The target is a DUF6455 family protein from Marinobacterium.

Target sequence: MMRVNPIEEVQIMSLMQFLENRMEMMSGMLAASGADLSRLPHSSFERQFRSATYRCLNCKSCEECQRWLNEGHQQEKVPGFCPNAELMNSVRD

Starting binder sequence: MKKITSKNKKYKILILIFFFKIILPNLPSPEAREALYEIFESMAKSLDIDEEYFEELVRKALN

This is the structural model for those sequences.
């Protein structure tokens, strides 16, 4: 009766699921490519990683990303659909 | 071993911090910011991050 707006609860849960999915995909790509973030210059690390994170949040290739990760790739170049391919490939071990 | 975060967990913690840095300053109301904080607190808990440490990271991100 005086109860909370159920639409707001669904919107909060939807945003959480979105962020979790983006975090899993980005961390998965970093792990699968063998990226070593310590190879980024300390002087530009925050700028570069902030940009990379922003690109992942706005990425429109999530289905391709999830499919590629599900295929079990390890120690492979990040494919070109990924907006972070250049960055991640530049710091691969 | 306990001091060494797994590579995947380390990536997730770092990504979570930058999600916060990117999204929080662009929210228009205290209600929206509080909702986002609840989401991030829940995500931090799922990563087994200490609540006090997470709150410190949030404070650093706001400055």
């Amino acid at each position: 009766m005086m109860r909370v707006n159920p639409i707001e609860e669904v919107q909060i849960m939807s945003l959480m699921q979105f962020l979790e999915n983006r975090m899993e995909m980005m961390s998965g790509m970093l792990a699968a490519s063998g990226a070593d973030l310590s190879r980024l210059p300390h002087s530009s690390f925050e700028r570069q990683f902030r940009s990379a994170t922003y690109r992942c949040l706005n990425c429109k290739s999530c289905e391709e990303c999830q499919r590629w990760l599900n295929e079990g790739h390890q120690q492979e170049k990040v494919p070109g659909f990924c907006p972070n391919a250049e960055l991640m490939n530049s710091v691969r071990d | 071993m306990k001091k060494i975060t797994s590579k995947n967990k380390k990536y997730k913690i770092l990504i979570l911090i930058f999600f916060f840095k990117i999204i929080l300053p662009n929210l228009p109301s205290p209600e929206a910011r509080e909702a986002l904080y609840e989401i991030f607190e829940s995500m931090a808990k799922s990563l087994d991050i200490d609540e006090e440490y997470f709150e410190e990271l949030v404070r650093k991100a706001l400055n």

All structures and binding effects described here are computed, and none has been measured.

## Mutant 1

Asn26Lys + Ile39Lys is made in the starting design, the first reference. Binder Asn26 has no steady contact, while Ile39, in helix 2, packs against target Ile12, Leu15 and Met16. The predicted outcome is no real change in binding, and the reference stands. Lys26 makes no steady contact either, and Lys39 retains only target Met16, so the wider packing of isoleucine appears dispensable.

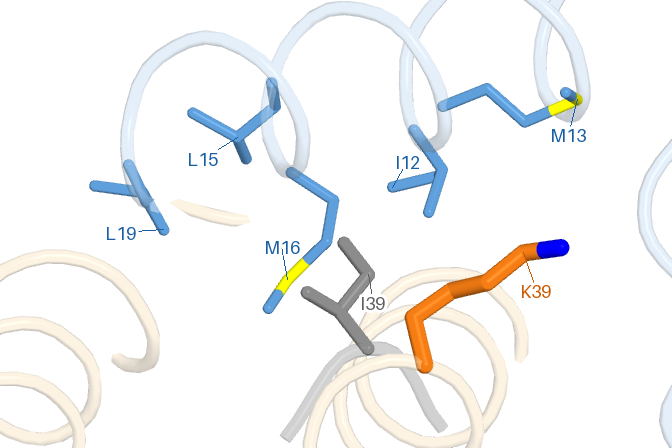
Ile39Lys near target Ile12, Leu15 and Met16, with the old side chain gray, the new one orange and target residues blue. Throughout, dashed lines are the polar contacts of just the one model drawn; the text follows the consensus of the predictions, so the two can differ.

## Mutant 2

Tyr11Asp + Glu31Asp + Ala35Glu replaces a helix 1 tyrosine that covers target Ser27, Leu30, Ala31 and Leu37 and hydrogen-bonds to the target's Ala35 backbone. Binder Glu31 has no steady partner, and binder Ala35 grazes target Ile12. Per the model, these mutations probably do not alter affinity, and none is kept. Asp11 touches only target Leu30, and Glu35 meets target Ile12 near the like-charged Glu8. The remaining interface may be enough to absorb these changes.

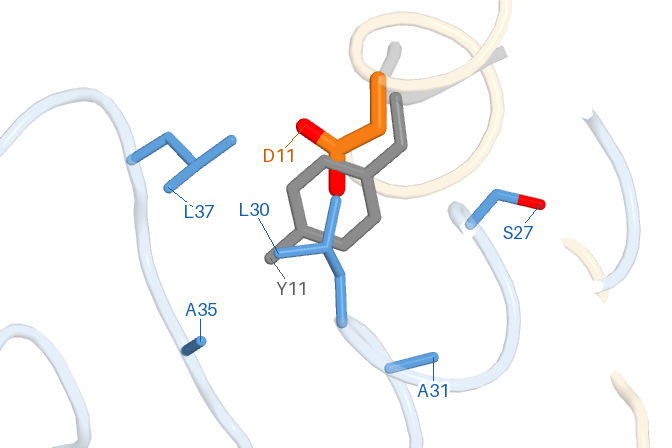
Tyr11Asp beside target Ser27, Leu30, Ala31 and Leu37.

## Mutant 3

In Ile15Gln + Phe19Gln + Ser42Ala, the original Ile15 contacts target Met23, Met26, Ser27 and Phe49, and Phe19 contacts target Leu19, Arg22, Met23, Thr53 and Leu57. Binder Ser42 brushes target Met16. According to the structural model, the combination greatly decreases binding. No reliable complex emerges, plausibly because polar amides are costly to bury against this largely hydrophobic surface.

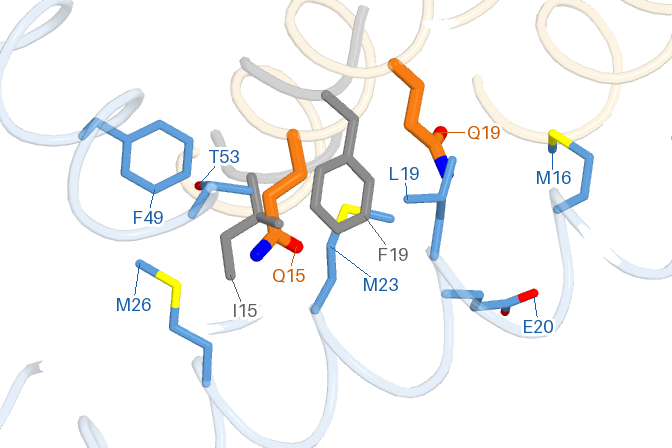
Ile15Gln and Phe19Gln near target Leu19, Met23, Met26 and Phe49.

## Mutant 4

Ile23Val + Leu47Asp alters a binder isoleucine resting on target Leu19 and a leucine at the fringe of target Met23. The computed outcome is a large loss of binding, with no dependable pose. Valine shortens a hydrophobic contact, and aspartate may put charge where the binder's fold needs a nonpolar group, but the two effects cannot be separated.

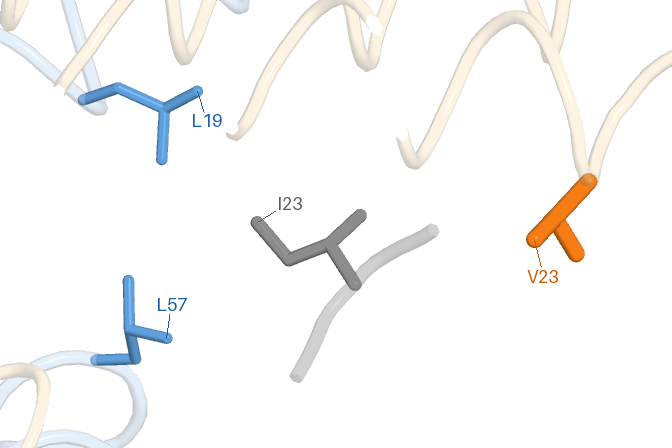
Ile23Val, overlaid on the reference pose, with target Leu19 and Leu57.

## Mutant 5

Phe19Met + Leu36Ala + Met43Asp changes the ring between target Leu19 and Thr53, along with two helix 2 residues. Leu36 lightly touches target Leu15 and Leu19, and Met43 lies against target Met16, Leu19, Glu20 and Met23. Per the model, the set probably lowers affinity sharply. The binder's placement becomes uncertain. Lost hydrophobic bulk and a carboxylate near target Glu20 are both possible causes.

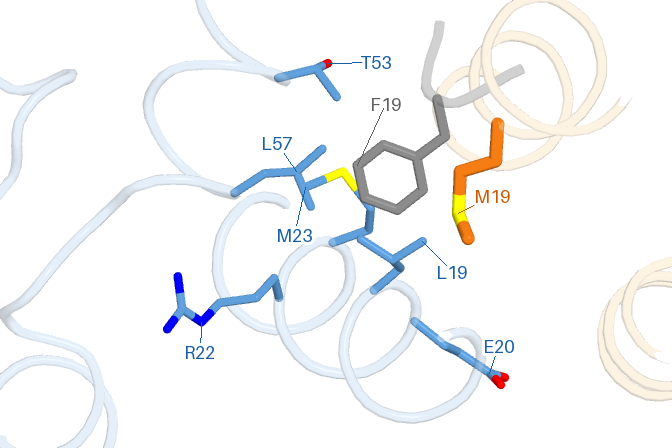
Phe19Met among target Leu19, Arg22, Met23, Thr53 and Leu57.

## Mutant 6

Asn8Val + Phe18Tyr changes two helix 1 residues: Asn8 skims target Ser27, and Phe18 packs against target Glu46, Phe49, Arg50 and Thr53. According to the structural model, the pair increases binding, and this mutant becomes the reference. Tyr18 preserves the packing and adds a hydrogen bond to target Glu46, while Val8 lightly touches target Ser27 and Ala31. A ring with a polar tip seems suited to this partly charged patch, although valine may also contribute.

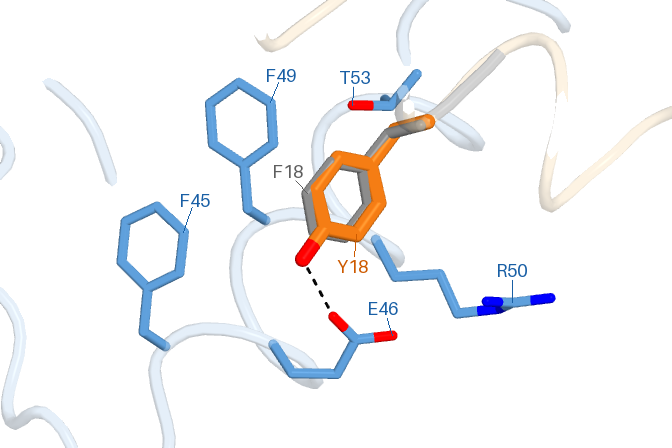
Phe18Tyr beside target Glu46, Phe49, Arg50 and Thr53.

## Mutant 7

Tyr18His + Phe19Ala replaces the ring bonded to target Glu46 and its neighbor, which reaches from target Leu19 to Leu57. The predicted outcome is a loss of binding, so the reference is unchanged. His18 reproduces the tyrosine's contacts, whereas Ala19 retains only target Leu57. The space vacated by phenylalanine is the likelier cause.

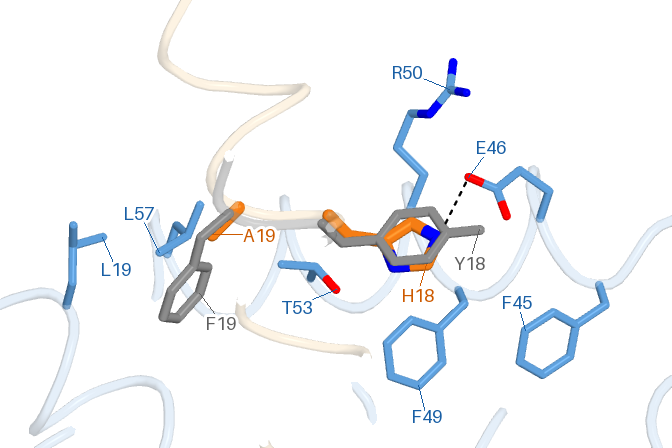
Tyr18His and Phe19Ala with target Leu19, Glu46, Phe49 and Leu57.

## Mutant 8

Tyr11Asp + Tyr18His replaces the binder tyrosines lying against target Leu30 and Phe49, respectively. Per the model, the pair probably does not alter affinity, and it is not adopted. His18 again bonds to target Glu46, Asp11 keeps only target Leu30, and binder Lys7 gains contact with target Asp36. Histidine appears an adequate substitute, which further implicates Phe19Ala in mutant 7.

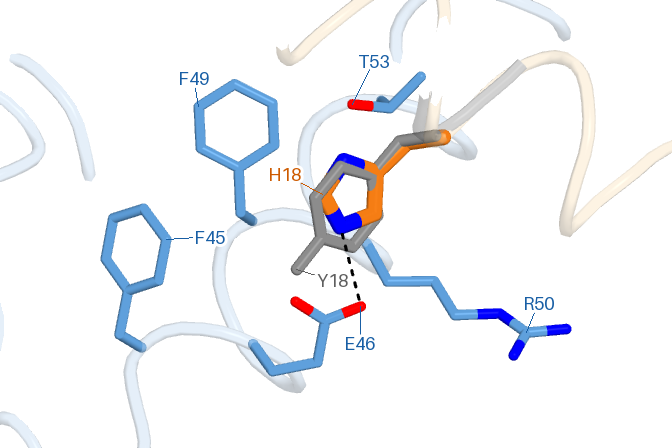
Tyr18His beside target Glu46, Phe49, Arg50 and Thr53.

## Mutant 9

In Lys12Glu + Phe19Leu + Lys21Tyr, the original Lys12 packs against target Met23 and Ser27 and forms a salt bridge with Glu24. Phe19 occupies the patch around target Leu19, and Lys21 only skirts target Glu46 and Arg50 in this reference. According to the structural model, binding decreases greatly, and no pose is trustworthy. Glu12 would be expected to repel target Glu24, and leucine may fill the phenylalanine's site poorly.

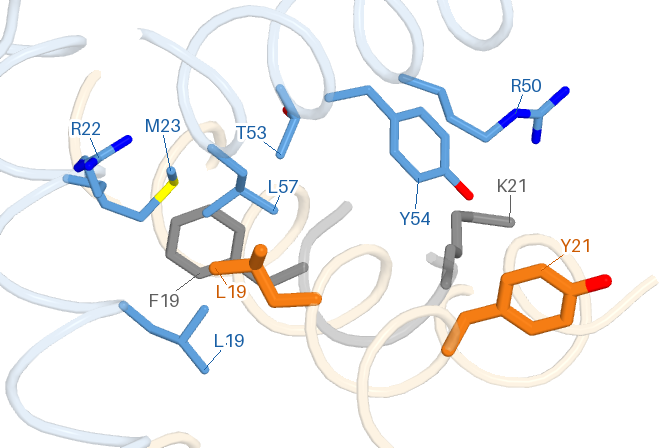
Phe19Leu and Lys21Tyr with target Leu19, Met23, Arg50 and Tyr54.

## Mutant 10

Ile15Tyr + Lys21Asn + Met43Ala alters the isoleucine between target Met26 and Phe49, the lysine near target Glu46, and the methionine spanning target Met16 to Met23. The computed outcome is a large loss of binding, without a settled pose. Tyrosine may be too bulky for the isoleucine's site, while alanine removes most of the packing surface at binder position 43.

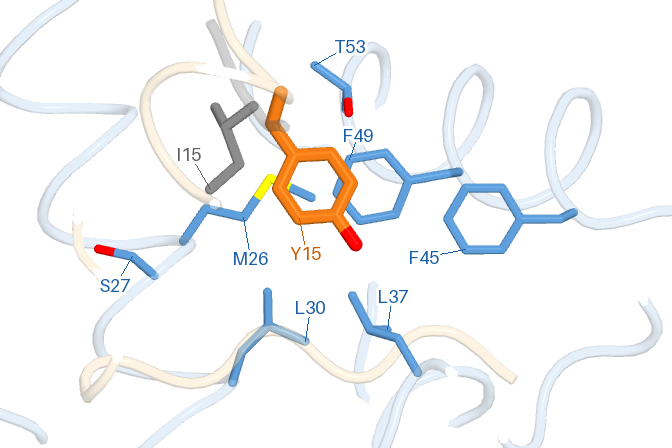
Ile15Tyr, overlaid on the reference pose, near target Met26, Leu30 and Phe49.

## Mutant 11

Lys12Leu + Met43Leu replaces the salt-bridge partner of target Glu24 and the methionine beside target Glu20, both of which also touch target Met23. Per the model, the pair probably lowers affinity substantially. No convincing complex is found. Leucine cannot pair with a carboxylate, and its branching may fit less well than flexible methionine, so either mutation could be responsible.

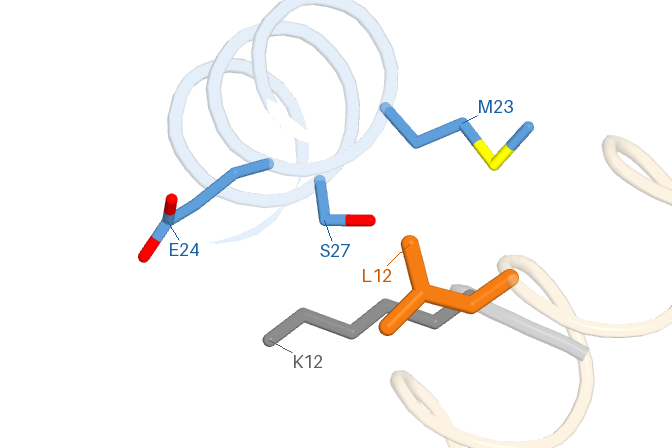
Lys12Leu beside target Met23, Glu24 and Ser27.

## Mutant 12

Tyr11Gln + Ile15Met + Glu38Ile changes the tyrosine over target Leu30, the isoleucine against target Met26, and a helix 2 glutamate touching target Met1. According to the structural model, the combination greatly decreases binding. Gln11 only grazes target Ser27, Leu30 and Phe49, Met15 keeps the isoleucine's partners, and Ile38 has no steady contact. Binder Lys7 gains a salt bridge to target Asp36. Since Tyr11Asp was tolerated earlier, these contacts do not readily explain the size of the loss.

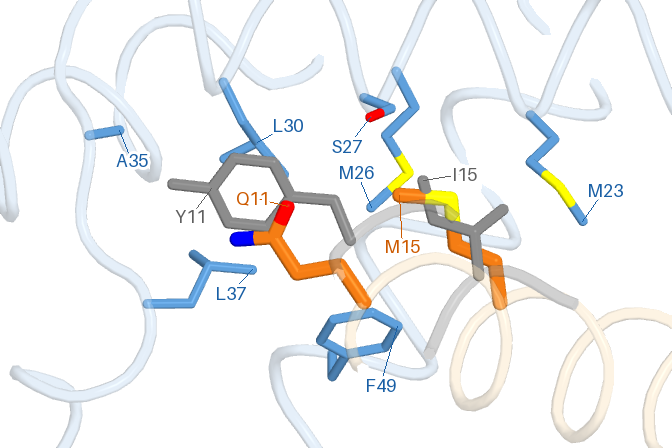
Ile15Met and Tyr11Gln with target Met23, Met26, Leu30 and Phe49.

## Mutant 13

Tyr18His + Phe20Val + Ile39Lys alters the ring bonded to target Glu46, a helix 1 phenylalanine with no steady target contact, and the isoleucine on target Ile12, Leu15 and Met16. The predicted outcome is a gain in binding, and this mutant becomes the reference. His18 keeps the hydrogen bond, Val20 has no steady partner, and Lys39 lies along target Met13 and Met16. Binder Leu36 now packs against target Leu15 and Met16, and Glu31 against target Arg3. Helix 2 may be seated better, but no single mutation can be credited.

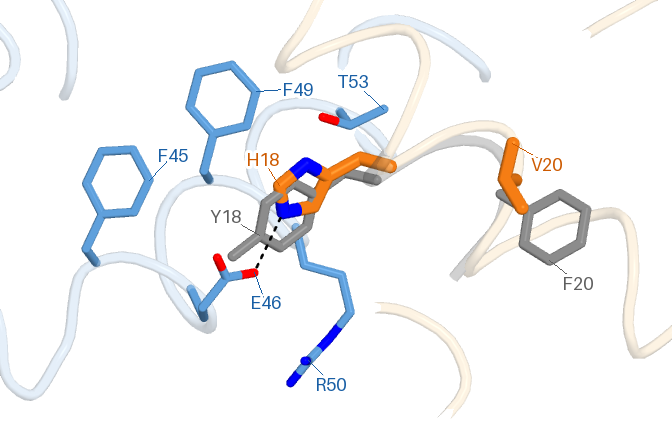
Tyr18His and Phe20Val, shown with target Glu46, Phe49, Arg50 and Thr53.

## Mutant 14

In Phe19Ala + Ala32Leu + Glu51Pro, the original Phe19 contacts target Leu19, Met23, Thr53 and Leu57. Binder Ala32 brushes target Val4 and Ile12, and Glu51, in helix 3, has no steady contact. Per the model, the set probably lowers affinity, and it is dropped. Ala19 keeps only target Leu19, while Leu32 reaches target Glu8 and Ile12. That peripheral packing apparently does not replace the ring, though proline may also disturb helix 3.

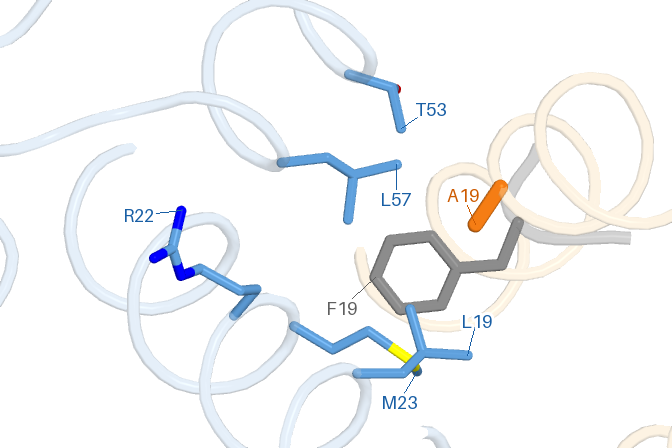
Phe19Ala among target Leu19, Met23, Thr53 and Leu57.

## Mutant 15

Leu14Met + Glu34Asn + Phe40Glu changes a helix 1 leucine against target Phe45 and Phe49, a glutamate touching target Met2, and a helix 2 phenylalanine on target Met16 and Leu19. According to the structural model, binding decreases greatly, and the binder has no well-defined placement. Introducing charge against methionine and leucine makes Phe40Glu the most plausible cause, although it is not tested alone.

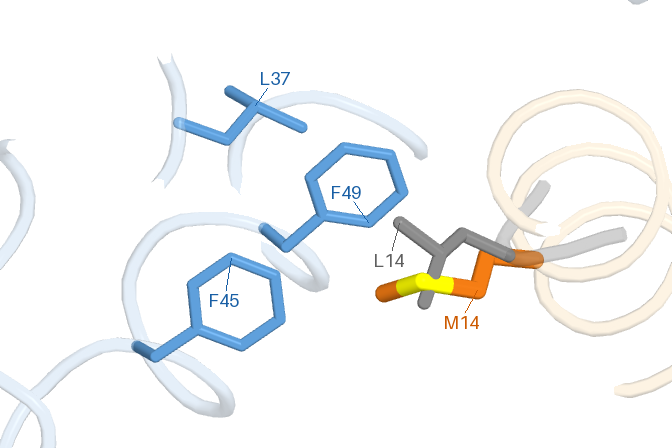
Leu14Met, overlaid on the reference pose, with target Leu37, Phe45 and Phe49.

## Mutant 16

In Lys21Tyr + Ala32Glu + Phe40Met, the original Lys21 forms a salt bridge with target Glu46, Ala32 sits near target Val4 and Ile12, and Phe40 covers target Met16 and Leu19. The computed outcome is a large loss of binding. Tyr21 rests on target Arg50, Glu32 meets target Ile12, and Met40 has no steady contact. Losing both the charge pair and the aromatic packing probably outweighs new contacts elsewhere, including a hydrogen bond from the binder's Ala61 backbone to target Arg50.

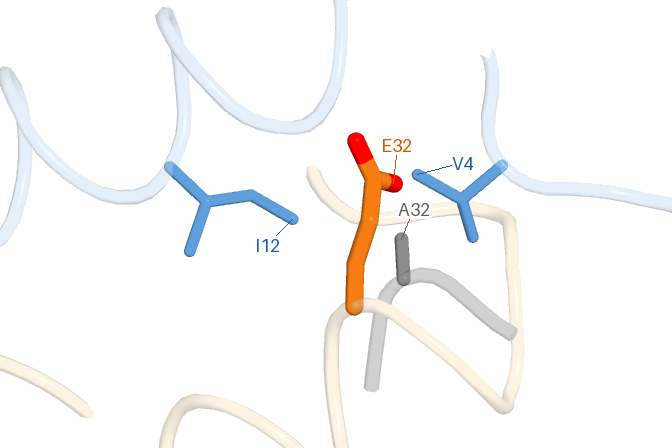
Ala32Glu beside target Val4 and Ile12.

## Mutant 17

Tyr11Asp + Phe19Ala removes the helix 1 rings that cover target Leu30 and Leu37 and target Leu19 and Leu57, respectively. Per the model, the pair probably lowers affinity sharply. Asp11 holds only target Leu30, and Ala19 makes merely glancing contacts. The drop exceeds those of the other Phe19Ala mutants, suggesting that Tyr11 matters more once the central packing is weakened.

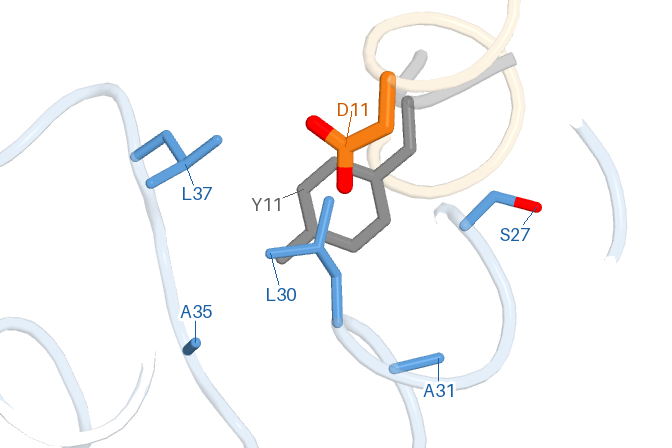
Tyr11Asp near target Ser27, Leu30, Ala31 and Leu37.

## Mutant 18

Leu16Phe + Phe40Leu + Met43Leu exchanges hydrophobic binder residues: Leu16 touches target Met23, Phe40 touches target Met16 and Leu19, and Met43 touches target Met16, Glu20 and Met23. According to the structural model, the combination decreases binding, and the reference stands. Phe16 barely reaches target Met23, Leu40 loses target Leu19, and Leu43 keeps the methionine's partners. Side-chain shape seems to matter here as well as hydrophobicity.

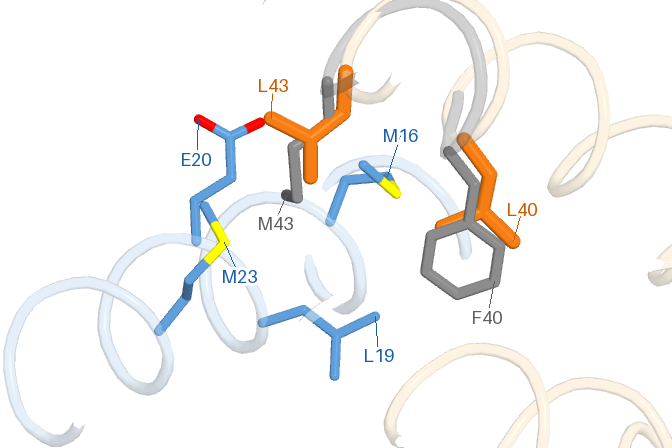
Met43Leu and Phe40Leu with target Met16, Leu19, Glu20 and Met23.

## The final design and what the target favors

The best design is mutant 13, which carries Asn8Val + Phe18His + Phe20Val + Ile39Lys relative to the start. It is predicted to bind far better than the starting design, with a confidently modelled interface.

Final binder sequence: MKKITSKVKKYKILILIHFVKIILPNLPSPEAREALYEKFESMAKSLDIDEEYFEELVRKALN

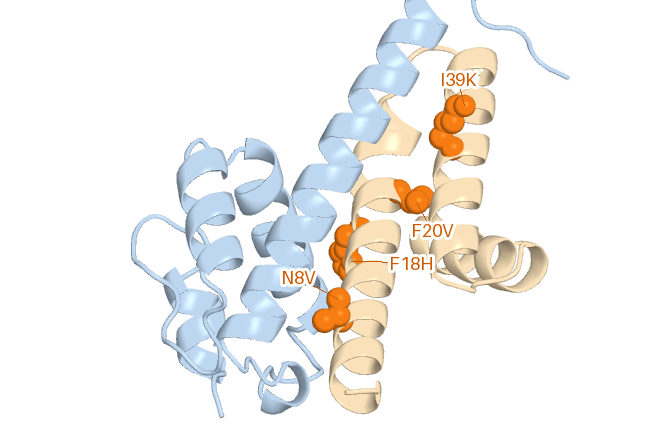
The final complex, with the target pale blue, the binder pale orange and side chains that differ from the start as orange spheres.

The predictions favor a hydrophobic core built from two binder helices. On helix 1, Phe19 is the best-supported requirement, since every mutant that replaces it fares worse, though always alongside other mutations. It covers target Leu19, Met23, Thr53 and Leu57, flanked by the aliphatic Leu14, Ile15, Ile22 and Ile23. On helix 2, the predictions favor Leu36, an aromatic Phe40 and a flexible Met43 over the target stretch from Leu15 to Met23.

At the rim, the model favors polar groups matched to the target's glutamates: a hydrogen-bonding ring, histidine or tyrosine, at binder position 18 and lysine at 21 for target Glu46, and lysine at 12 for target Glu24. Binder position 39 accepts isoleucine or lysine. Tyr11 can give way to aspartate when the core is intact, but is safer retained.

The predictions argue against shrinking the core side chains, placing polar or acidic groups at binder positions 15, 19, 40 or 43, and removing the lysines that face target glutamates. Even swaps between hydrophobic residues in the core appear only in mutants with weaker predicted binding.